Antibody Fv mutations against a Rhizobium DUF982 protein

The target is a DUF982 domain-containing protein from Rhizobium, and the sequence used here may be just one domain of it.

Target sequence: MLARTGKNGALEFIGTAEEALRKLRSNWPRPGPAFALAVESCQDVVRSWAPSYLARIAFEEAVREAGLHP

Starting antibody Fv: VH: QVQLQQPGAELVKPGASVKLSCKASGYSYRLPAMNWVKQRPGQGLEWIGNVVPYFGRTNYNEKFKNKATLTVDTSSSTAYMQLSSLTSDDSAFYYCVRVDRVDLFYWGQGTLVTVSA VL: EIVMTQAAPSVPVTPGESVSISCRSSKSLLDSDGYIALNWFLQRPGQSPQLLIYRASNRASGVPDRFSGSGSETAFTLRTSRVEAEDVGVYYCMQDVDYPFTFGSGTKLELK

Predicted structure:
């Protein structure tokens, strides 16, 4: 997963739900419906309940919603 | 508990198209995936593709990219798969499979598509 | 595409026996979050498939404890002890780590 979540909007690779969750919880610029689903889905992966591929989709949509996509 | 309703059978002519429905009822998880699976009589299972209804995101098995079109109608909780340019090779059971969690796979009863002149 | 191989198309069994069914993947099924995305399904005659085991070794709700799963990143085993008549059917392994998702060809459990 690539997103503009680095310092000064730099592009980073985010490879795990735990990494994604840290980014979502750290000064997220435009929280909306996709953001809320991404937080929940990534939490559910960390808690071992959700499929990783669904959390990846939710995170990608939260990145798009926030204008952080490549 | 989720239940998936599929029509039992569809009889269609070669060269035509058919649109298969899969209506979900019961508790709705926030981010499910709706998968479609083909099984020819007496044969194994093939994954066709899926849709994530909340985002309208689709993923196709390349083998079925020019055969199947996956859509959703969120207002009626119904997923659709259209099969085009039907041939006898398309005669099979087609299952919808909803996945809510790693341990929650809900299978429809399947639609038997028979392609016959 | 990840190829899922079930080398045995059928396994004859006497009721009360223990049996093992094998599945291999062409690539590791370990995802980036540390989970092995390998599922086992049973399809009884005339029925839709039913989930037995998820993430290689976890039983789905309502599945008898005589079923167990084990395996590494590319080699997996479904075991059932004391086979009963209702265990007859076709067993499929399936990966959902990478698109396209893929099934093994199935192993039919048959009573002798």
């Amino acid at each position: 997963m690539l997103a503009r979540t680095g310092k000064n909007g730099a592009l980073e690779f985010i490879g795990t739900a735990e990494e994604a969750l840290r980014k979502l919880r750290s000064n997220w610029p435009r929280p909306g419906p996709a953001f809320a689903l991404a937080v929940e889905s990534c939490q559910d992966v960390v808690r071992s309940w959700a499929p990783s591929y669904l959390a990846r989709i939710a995170f990608e949509e939260a990145v798009r919603e926030a204008g952080l996509h490549p | 508990q989720v239940q998936l309703q599929q029509p039992g059978a569809e009889l269609v002519k070669p060269g035509a198209s058919v649109k298969l429905s899969c209506k979900a009822s019961g508790y709705s998880y926030r981010l499910p995936a709706m998968n479609w699976v083909k099984q020819r009589p007496g044969q194994g299972l093939e994954w066709i593709g899926n849709v994530v209804p909340y985002f309208g995101r689709t993923n196709y098995n390349e083998k079925f990219k020019n055969k199947a079109t996956l859509t959703v109608d969120t207002s009626s909780s119904t997923a659709y798969m259209q099969l085009s340019s039907l041939t006898s090779d398309d005669s099979a059971f087609y299952y919808c499979v909803r996945v809510d969690r790693v341990d929650l796979f809900y299978w429809g009863q399947g639609t038997l598509v028979t392609v016959s002149a | 595409e990840i190829v899922m191989t079930q080398a045995a198309p059928s396994v004859p069994v006497t009721p009360g026996e223990s049996v093992s069914i094998s599945c291999r993947s062409s690539k590791s099924l370990l995802d980036s979050d540390g989970y092995i995305a390998l599922n086992w399904f049973l399809q009884r005659p005339g029925q839709s498939p039913q989930l037995l085991i998820y993430r290689a070794s976890n039983r789905a709700s309502g599945v008898p404890d005589r079923f167990s799963g084990s395996g590494s990143e590319t080699a997996f085993t479904l075991r059932t002890s004391r086979v009963e008549a209702e265990d007859v059917g076709v067993y499929y392994c399936m990966q959902d780590v990478d698109y396209p998702f893929t099934f093994g060809s199935g192993t039919k459990l048959e009573l002798k």

The site is mostly helical, with hydrophobic side chains such as Leu37, Leu54 and Ile57 lying near the acidic Glu40, Asp44, Glu60 and Glu61. It also takes in a loop from Ser48 to Pro51 and a short stretch around Gly15. Antibody residues carry H: for the heavy chain or L: for the light chain, and residues without a prefix belong to the target. Numbering runs sequentially along each chain and follows no antibody scheme.

All the structures and binding outcomes here are computed, and none has been measured. Each mutant is compared with the parent sequence, meaning the best design up to that point.

1. L:Asp31Glu, in CDR-L1, gives a large predicted loss. The aspartate hydrogen-bonds to Ser52, and with glutamate the complex has no reliable pose from which to read new contacts. The charge is unchanged and the side chain is only one methylene longer, so the position probably depends on exact reach. The starting design remains the parent sequence.

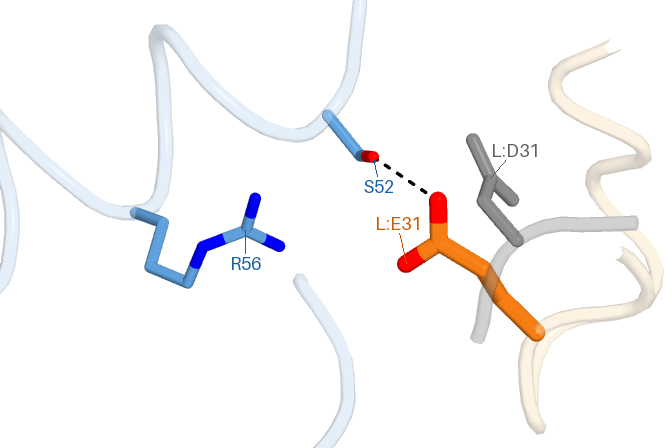
L:Asp31Glu near Ser52 and Arg56, with the old side chain in gray, the new one in orange and target residues in blue. The close-ups each come from a single predicted structure, whose polar contacts are dashed; the text follows the consensus of the predictions, so the two can differ.

2. With H:Val102Ile in CDR-H3 and L:Arg55Met in CDR-L2, computed binding goes down sharply. Isoleucine keeps the valine's main-chain hydrogen bond with Trp49 and its packing against Trp49, Ala50 and Pro51. Methionine cannot reproduce the arginine's hydrogen bonds to the backbone of Ser48 and Ala50, and it finds no lasting contact. That makes the light-chain mutation the likelier cause, though the two are not separated. Neither is kept.

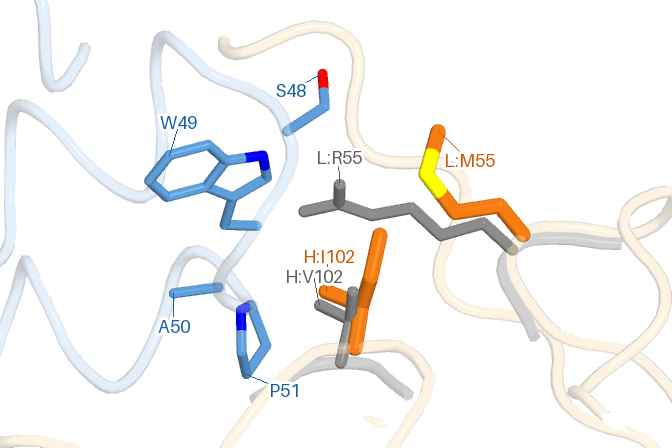
H:Val102Ile and L:Arg55Met beside Ser48, Trp49, Ala50 and Pro51.

3. L:Tyr99Phe, in CDR-L3, brings a predicted gain. The tyrosine only grazes Tyr53 and Ile57, whereas phenylalanine packs against Tyr53, and H:Val52 now meets Leu54 as well. Removing the hydroxyl plausibly lets the ring settle on a hydrophobic surface without burying a polar group. This mutant becomes the parent sequence.

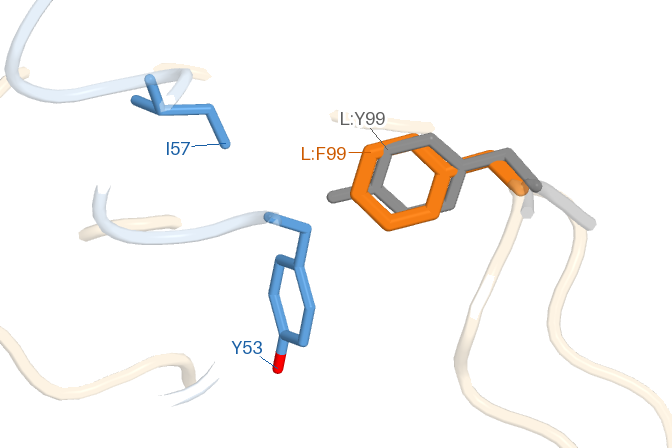
L:Tyr99Phe with Tyr53 and Ile57.

4. Combining L:Arg55Thr with L:Phe99Val produces a large predicted loss. Neither replacement holds a contact with the target, so the hydrogen bonds to the Ser48 and Ala50 backbone disappear along with the packing on Tyr53. H:Ala33 and H:Val52 also leave Leu54. Both new side chains are probably too short to reach the old partners, and either could account for the result. The parent sequence stands.

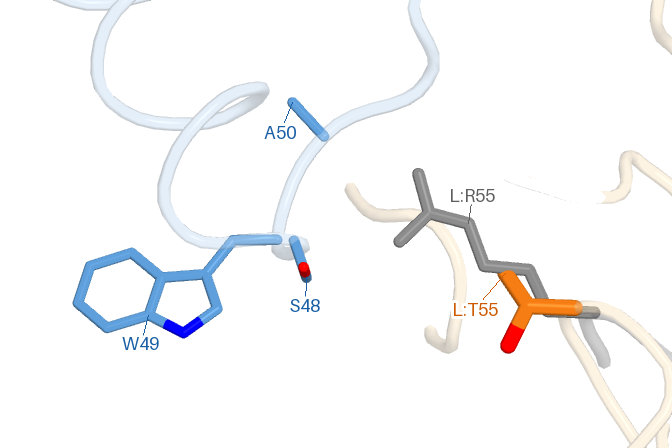
L:Arg55Thr next to Ser48, Trp49 and Ala50.

5. Computed binding goes up with H:Pro32Asn in CDR-H1 and L:Ser32Asn in CDR-L1. The light-chain asparagine bonds to the Gly15 backbone just as the serine does. The heavy-chain asparagine brushes Leu54, where proline has no steady partner, and its neighbor H:Leu31 gains packing on that residue. In exchange, H:Tyr29 loses a hydrogen bond to Asp44, H:Arg30 leaves Leu37 and H:Ala33 leaves Leu54. Releasing the proline's backbone constraint may let CDR-H1 reseat, but the gain belongs to the pair, and both mutations are carried forward.

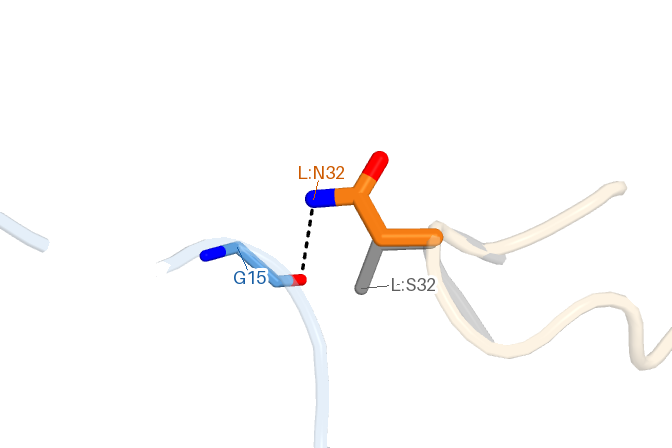
L:Ser32Asn beside Gly15.

6. H:Tyr29Val, in CDR-H1, lowers computed binding by a wide margin. Neither residue has a stable target contact here, so the local contacts do not explain it. Farther away, H:Val52 moves from Leu54 to Ile57, H:Val102 loses Pro51 and L:Phe99 loses Tyr53, while CDR-L1 picks up contacts with Thr16 and Ser48. A β-branched residue may reshape CDR-H1 and shift the whole docking. The tyrosine stays.

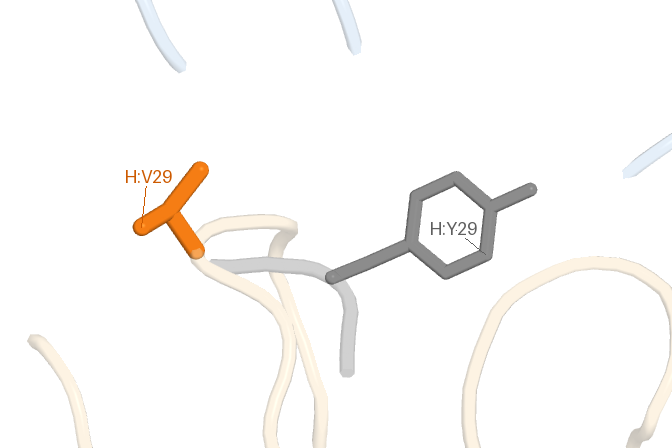
H:Tyr29Val, with the old binder laid onto the new pose and no target residue near enough to draw.

7. H:Tyr54Ile in CDR-H2, together with L:Asp33Met in CDR-L1, gives a predicted loss. Isoleucine still packs on Leu37. The aspartate hydrogen-bonds to Ser52 and the Ala17 backbone and rests against Val45. Methionine keeps Val45 and a main-chain link to Ala17 and spreads onto Met1, Cys42, Ala55 and Arg56, but it can only pack against Ser52. Nearby, L:Asn32 loses its bond to Gly15 and L:Tyr35 its bond to the Val45 backbone. The broader packing seems a poor trade for this polar network, although the heavy-chain mutation may also contribute. Both are dropped.

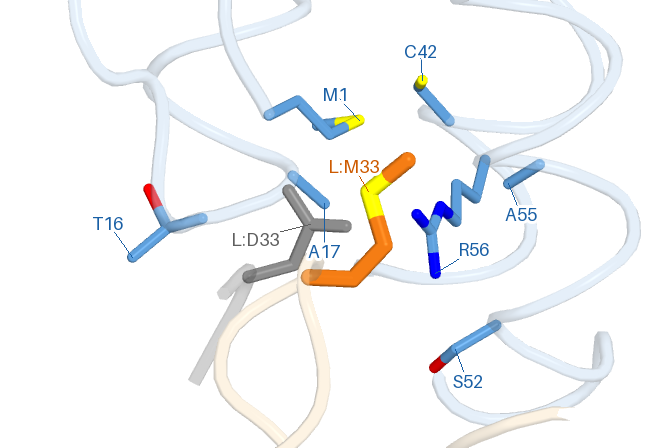
L:Asp33Met among Met1, Thr16, Ala17, Cys42, Ser52, Ala55 and Arg56, with the old binder laid onto the new pose.

8. H:Arg30Thr in CDR-H1 and L:Asp96Asn in CDR-L3 send computed binding far down. Threonine gives up the arginine's salt bridge with Glu40 and packs on Leu37 instead. L:Asp96 has only a glancing contact with Tyr53, which the asparagine does not hold. The lost salt bridge could matter, or the aspartate's charge could help organize the antibody's own loops, and this mutant cannot distinguish the two. The parent sequence is unchanged.

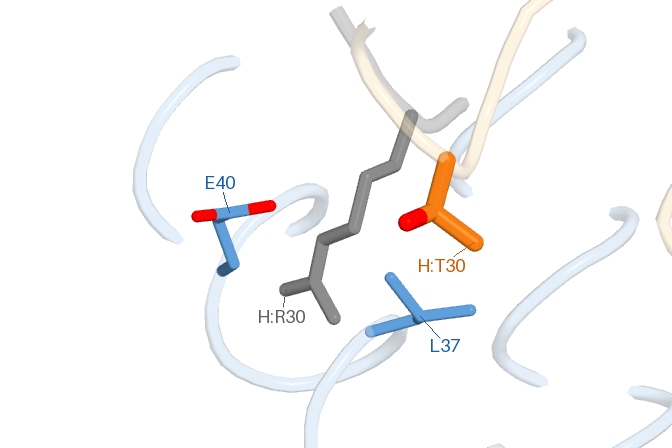
H:Arg30Thr with Leu37 and Glu40.

9. H:Tyr29Asn with L:Asn32Ser leaves computed binding about the same. Serine preserves the hydrogen bond to the Gly15 backbone, and H:Asn29, like the tyrosine, makes no consistent target contact. An aromatic ring therefore seems unnecessary at H:29, and the loss in mutant 6 may reflect something particular to valine, such as its backbone preferences. The parent sequence is retained.

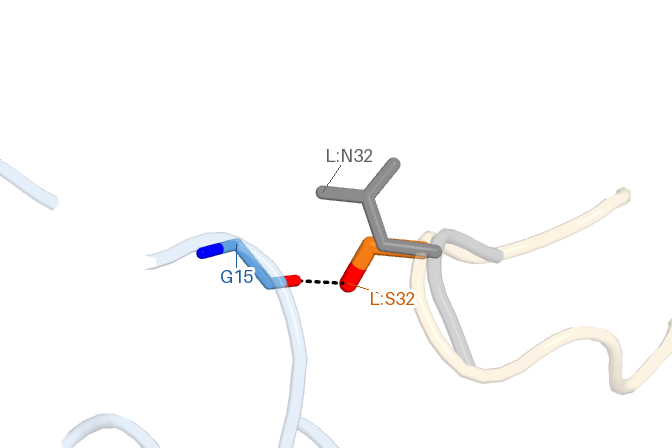
L:Asn32Ser beside Gly15.

10. Pairing H:Arg30Thr with H:Pro53Thr in CDR-H2 yields a predicted gain. H:Thr30 again trades the Glu40 salt bridge for packing on Leu37, while neither residue at H:53 engages the target. Around them, H:Leu31 extends to Ala58, H:Val52 reaches Ile57 and H:Arg101 forms a salt bridge with Asp44. Replacing the proline may let the heavy-chain loops sit more closely on the helices. The Glu40 bridge is dispensable in this setting, which casts suspicion on L:Asp96Asn in mutant 8, unless H:Thr53 is compensating here. Both threonines enter the parent sequence.

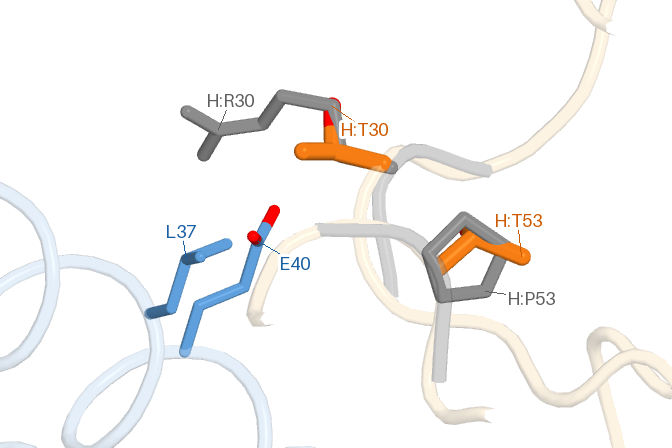
H:Arg30Thr and H:Pro53Thr, shown with Leu37 and Glu40.

11. H:Ser28Thr and H:Leu31Asn, both in CDR-H1, make no appreciable difference to computed binding. H:28 stays clear of the target with either residue. The leucine packs on Leu54 and Ala58, whereas asparagine packs on Leu37 and Leu54 and hydrogen-bonds to Ser41 and the Leu54 backbone. The salt bridge from H:Arg101 to Asp44 is lost. Gains and losses may roughly cancel, and a polar side chain seems acceptable at H:31 when it finds partners. Neither mutation is adopted.

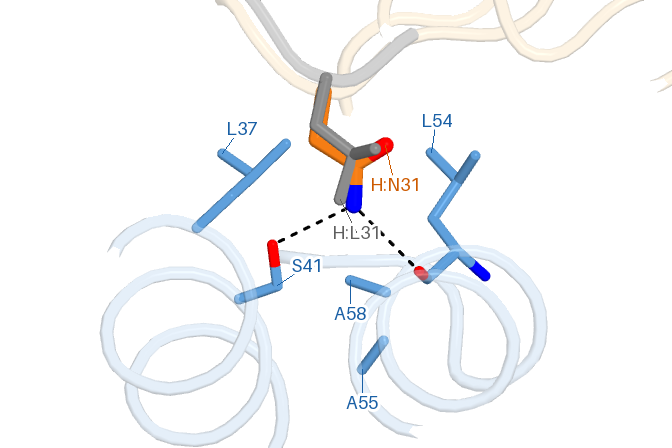
H:Leu31Asn among Leu37, Ser41, Leu54, Ala55 and Ala58.

12. A large predicted loss follows from H:Tyr54Ser with L:Asn32Val. Serine scarcely reaches Leu37, against which the tyrosine packs. Valine has no side-chain donor for the Gly15 backbone and merely skims Gly15 and Thr16. The mutant thus weakens a hydrophobic contact on one side of the site and removes a hydrogen bond on the other, with the share of each unknown. It is set aside.

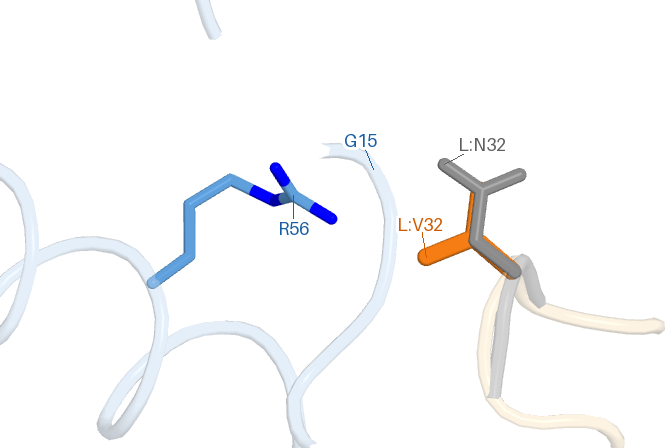
L:Asn32Val near Gly15 and Arg56.

13. Under H:Val102Thr and L:Arg55Gln, computed binding goes down. Threonine is close to valine in shape, yet it holds neither the main-chain bond with Trp49 nor the packing along Trp49 to Pro51. Glutamine lies against Trp49 without making the arginine's bonds to the Ser48 and Ala50 backbone. H:Arg101 also leaves Trp49 and gains a salt bridge with Glu40, and L:Tyr35 loses its bond to Val46. Together the mutations appear to loosen the grip on the target loop, and the parent sequence stays.

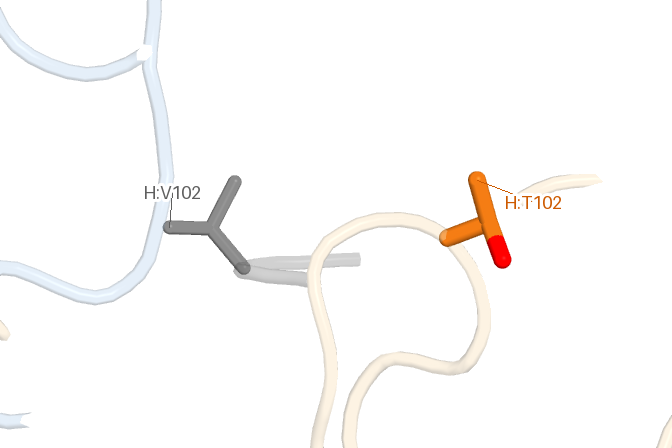
H:Val102Thr, with the old binder laid onto the new pose and no target residue within drawing range.

14. H:Asn32Phe plus H:Tyr54Val results in a large predicted loss. Phenylalanine touches Leu54 as lightly as the asparagine does, and valine has only marginal contact with Leu37. H:Thr30 loses Leu37 too, H:Leu31 loses Ala58, and the main-chain bond between H:Val102 and Trp49 breaks. Added bulk at H:32, reduced bulk at H:54, or both may unseat the heavy chain. Neither goes forward.

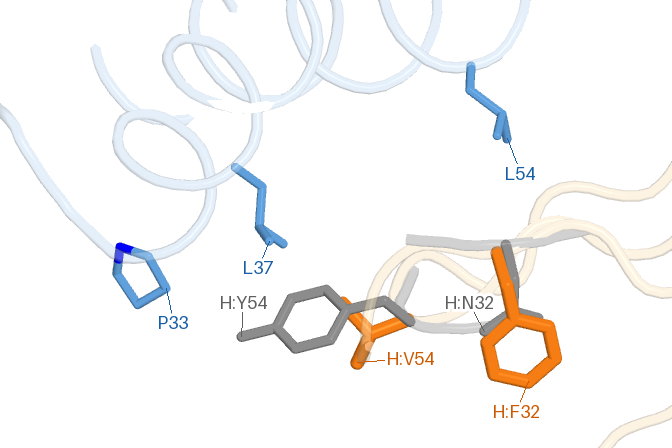
H:Tyr54Val and H:Asn32Phe with Pro33, Leu37 and Leu54.

15. With H:Val102Trp and L:Phe99Leu, computed binding drops steeply. Tryptophan makes only slight contact with Trp49, losing the valine's main-chain bond and close packing, probably because the indole is too big to lie against the loop. Leucine does not maintain the phenylalanine's contacts with Tyr53 and Ile57, which suggests that hydrophobicity alone is insufficient at L:99. New contacts from H:Tyr29 to Glu40 and H:Val52 to Tyr53 do not rescue the pair, and it is discarded.

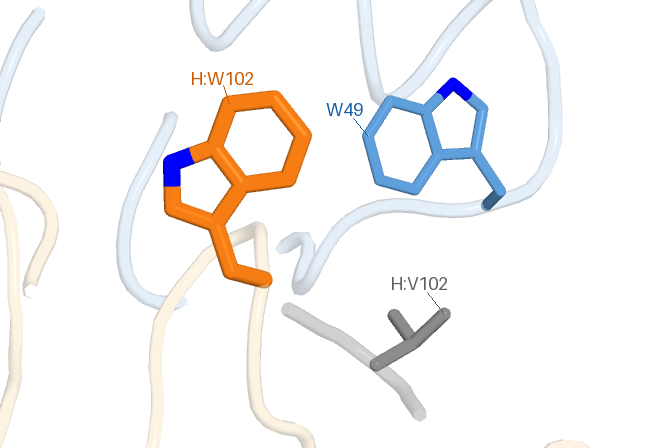
H:Val102Trp beside Trp49, with the old binder laid onto the new pose.

16. H:Arg101Pro, in CDR-H3, causes a large predicted loss. The arginine pairs with Asp44 and packs on Trp49, while proline packs only on Ala50. Its neighbor H:Val102 loses the main-chain bond with Trp49 and its contacts with Ala50 and Pro51. Since mutant 11 loses the Asp44 bridge with little net effect, the greater cost is probably a distorted CDR-H3 backbone. The arginine is kept.

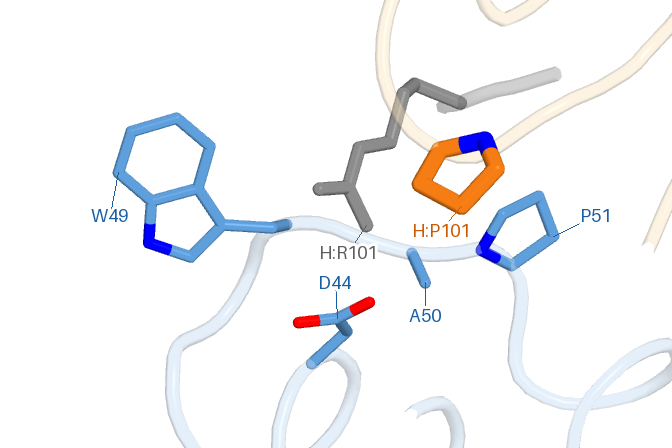
H:Arg101Pro with Asp44, Trp49, Ala50 and Pro51.

17. L:Asn32Ser on its own leaves computed binding essentially level. Either side chain hydrogen-bonds to the Gly15 backbone, and the only other change brings H:Arg57 near the like-charged Arg64. The two residues look interchangeable here, which hints that H:Pro32Asn drives the gain in mutant 5, although the background now differs. The parent sequence keeps its asparagine.

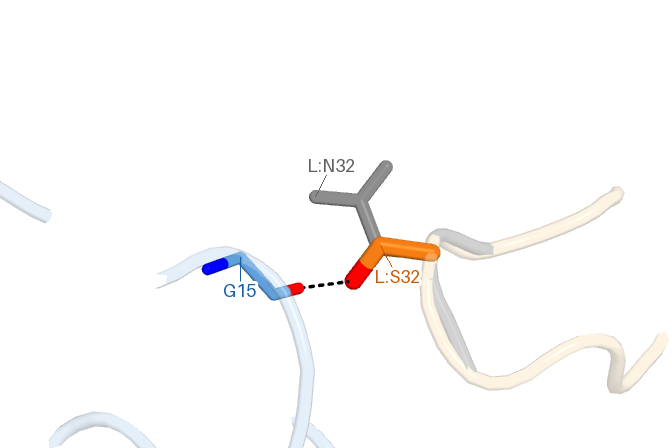
L:Asn32Ser next to Gly15.

The best design overall is mutant 10, which carries H:Arg30Thr, H:Pro32Asn, H:Pro53Thr, L:Ser32Asn and L:Tyr99Phe. It shows a large predicted gain over the start, and its interface is modelled with confidence.

Final sequence: VH: QVQLQQPGAELVKPGASVKLSCKASGYSYTLNAMNWVKQRPGQGLEWIGNVVTYFGRTNYNEKFKNKATLTVDTSSSTAYMQLSSLTSDDSAFYYCVRVDRVDLFYWGQGTLVTVSA VL: EIVMTQAAPSVPVTPGESVSISCRSSKSLLDNDGYIALNWFLQRPGQSPQLLIYRASNRASGVPDRFSGSGSETAFTLRTSRVEAEDVGVYYCMQDVDFPFTFGSGTKLELK

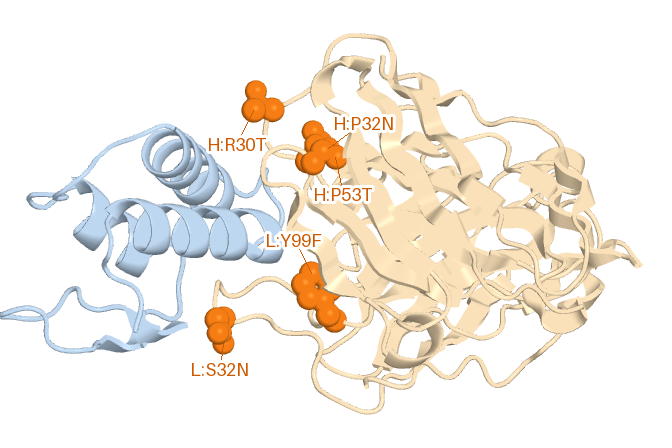
The whole final complex, with the target in pale blue, the binder in pale orange and the side chains that differ from the start as orange spheres.

Against this target, the predictions favor a close hold on the loop from Ser48 to Pro51. That means a compact hydrophobic residue at H:102 with its main chain bonded to Trp49, arginine at H:101 against Trp49 and Asp44, and arginine at L:55 bonding to the loop's backbone. In CDR-L1 they favor short polar side chains: aspartates at L:31 and L:33 for Ser52, and serine or asparagine at L:32 for Gly15. Beside these, L:Tyr35 bonds to the backbone of Val45 and Val46.

On the helices, the predictions favor phenylalanine at L:99 against Tyr53 and Ile57, and a sizeable hydrophobic side chain at H:54 over Leu37, joined there by H:Thr30. H:31 can be leucine or a hydrogen-bonding asparagine. H:Val52, H:Phe55 and L:Phe101 complete the packing, and H:Arg57 pairs with Glu60 and Glu61 despite lying near Arg56, though none of these four is tested by mutation. Designs that replace the prolines at H:32 and H:53 also fare better, each in combination with another mutation.

The clearest things to avoid, each a large predicted loss by itself, are glutamate at L:31, valine at H:29 and proline at H:101. On the weaker evidence of paired mutations, the predictions also disfavor replacing L:Arg55 or L:Asp96, polar or very bulky residues at H:102, small ones at H:54, aliphatic ones at L:99, and exchanging the hydrogen bonds of CDR-L1 for hydrophobic contact.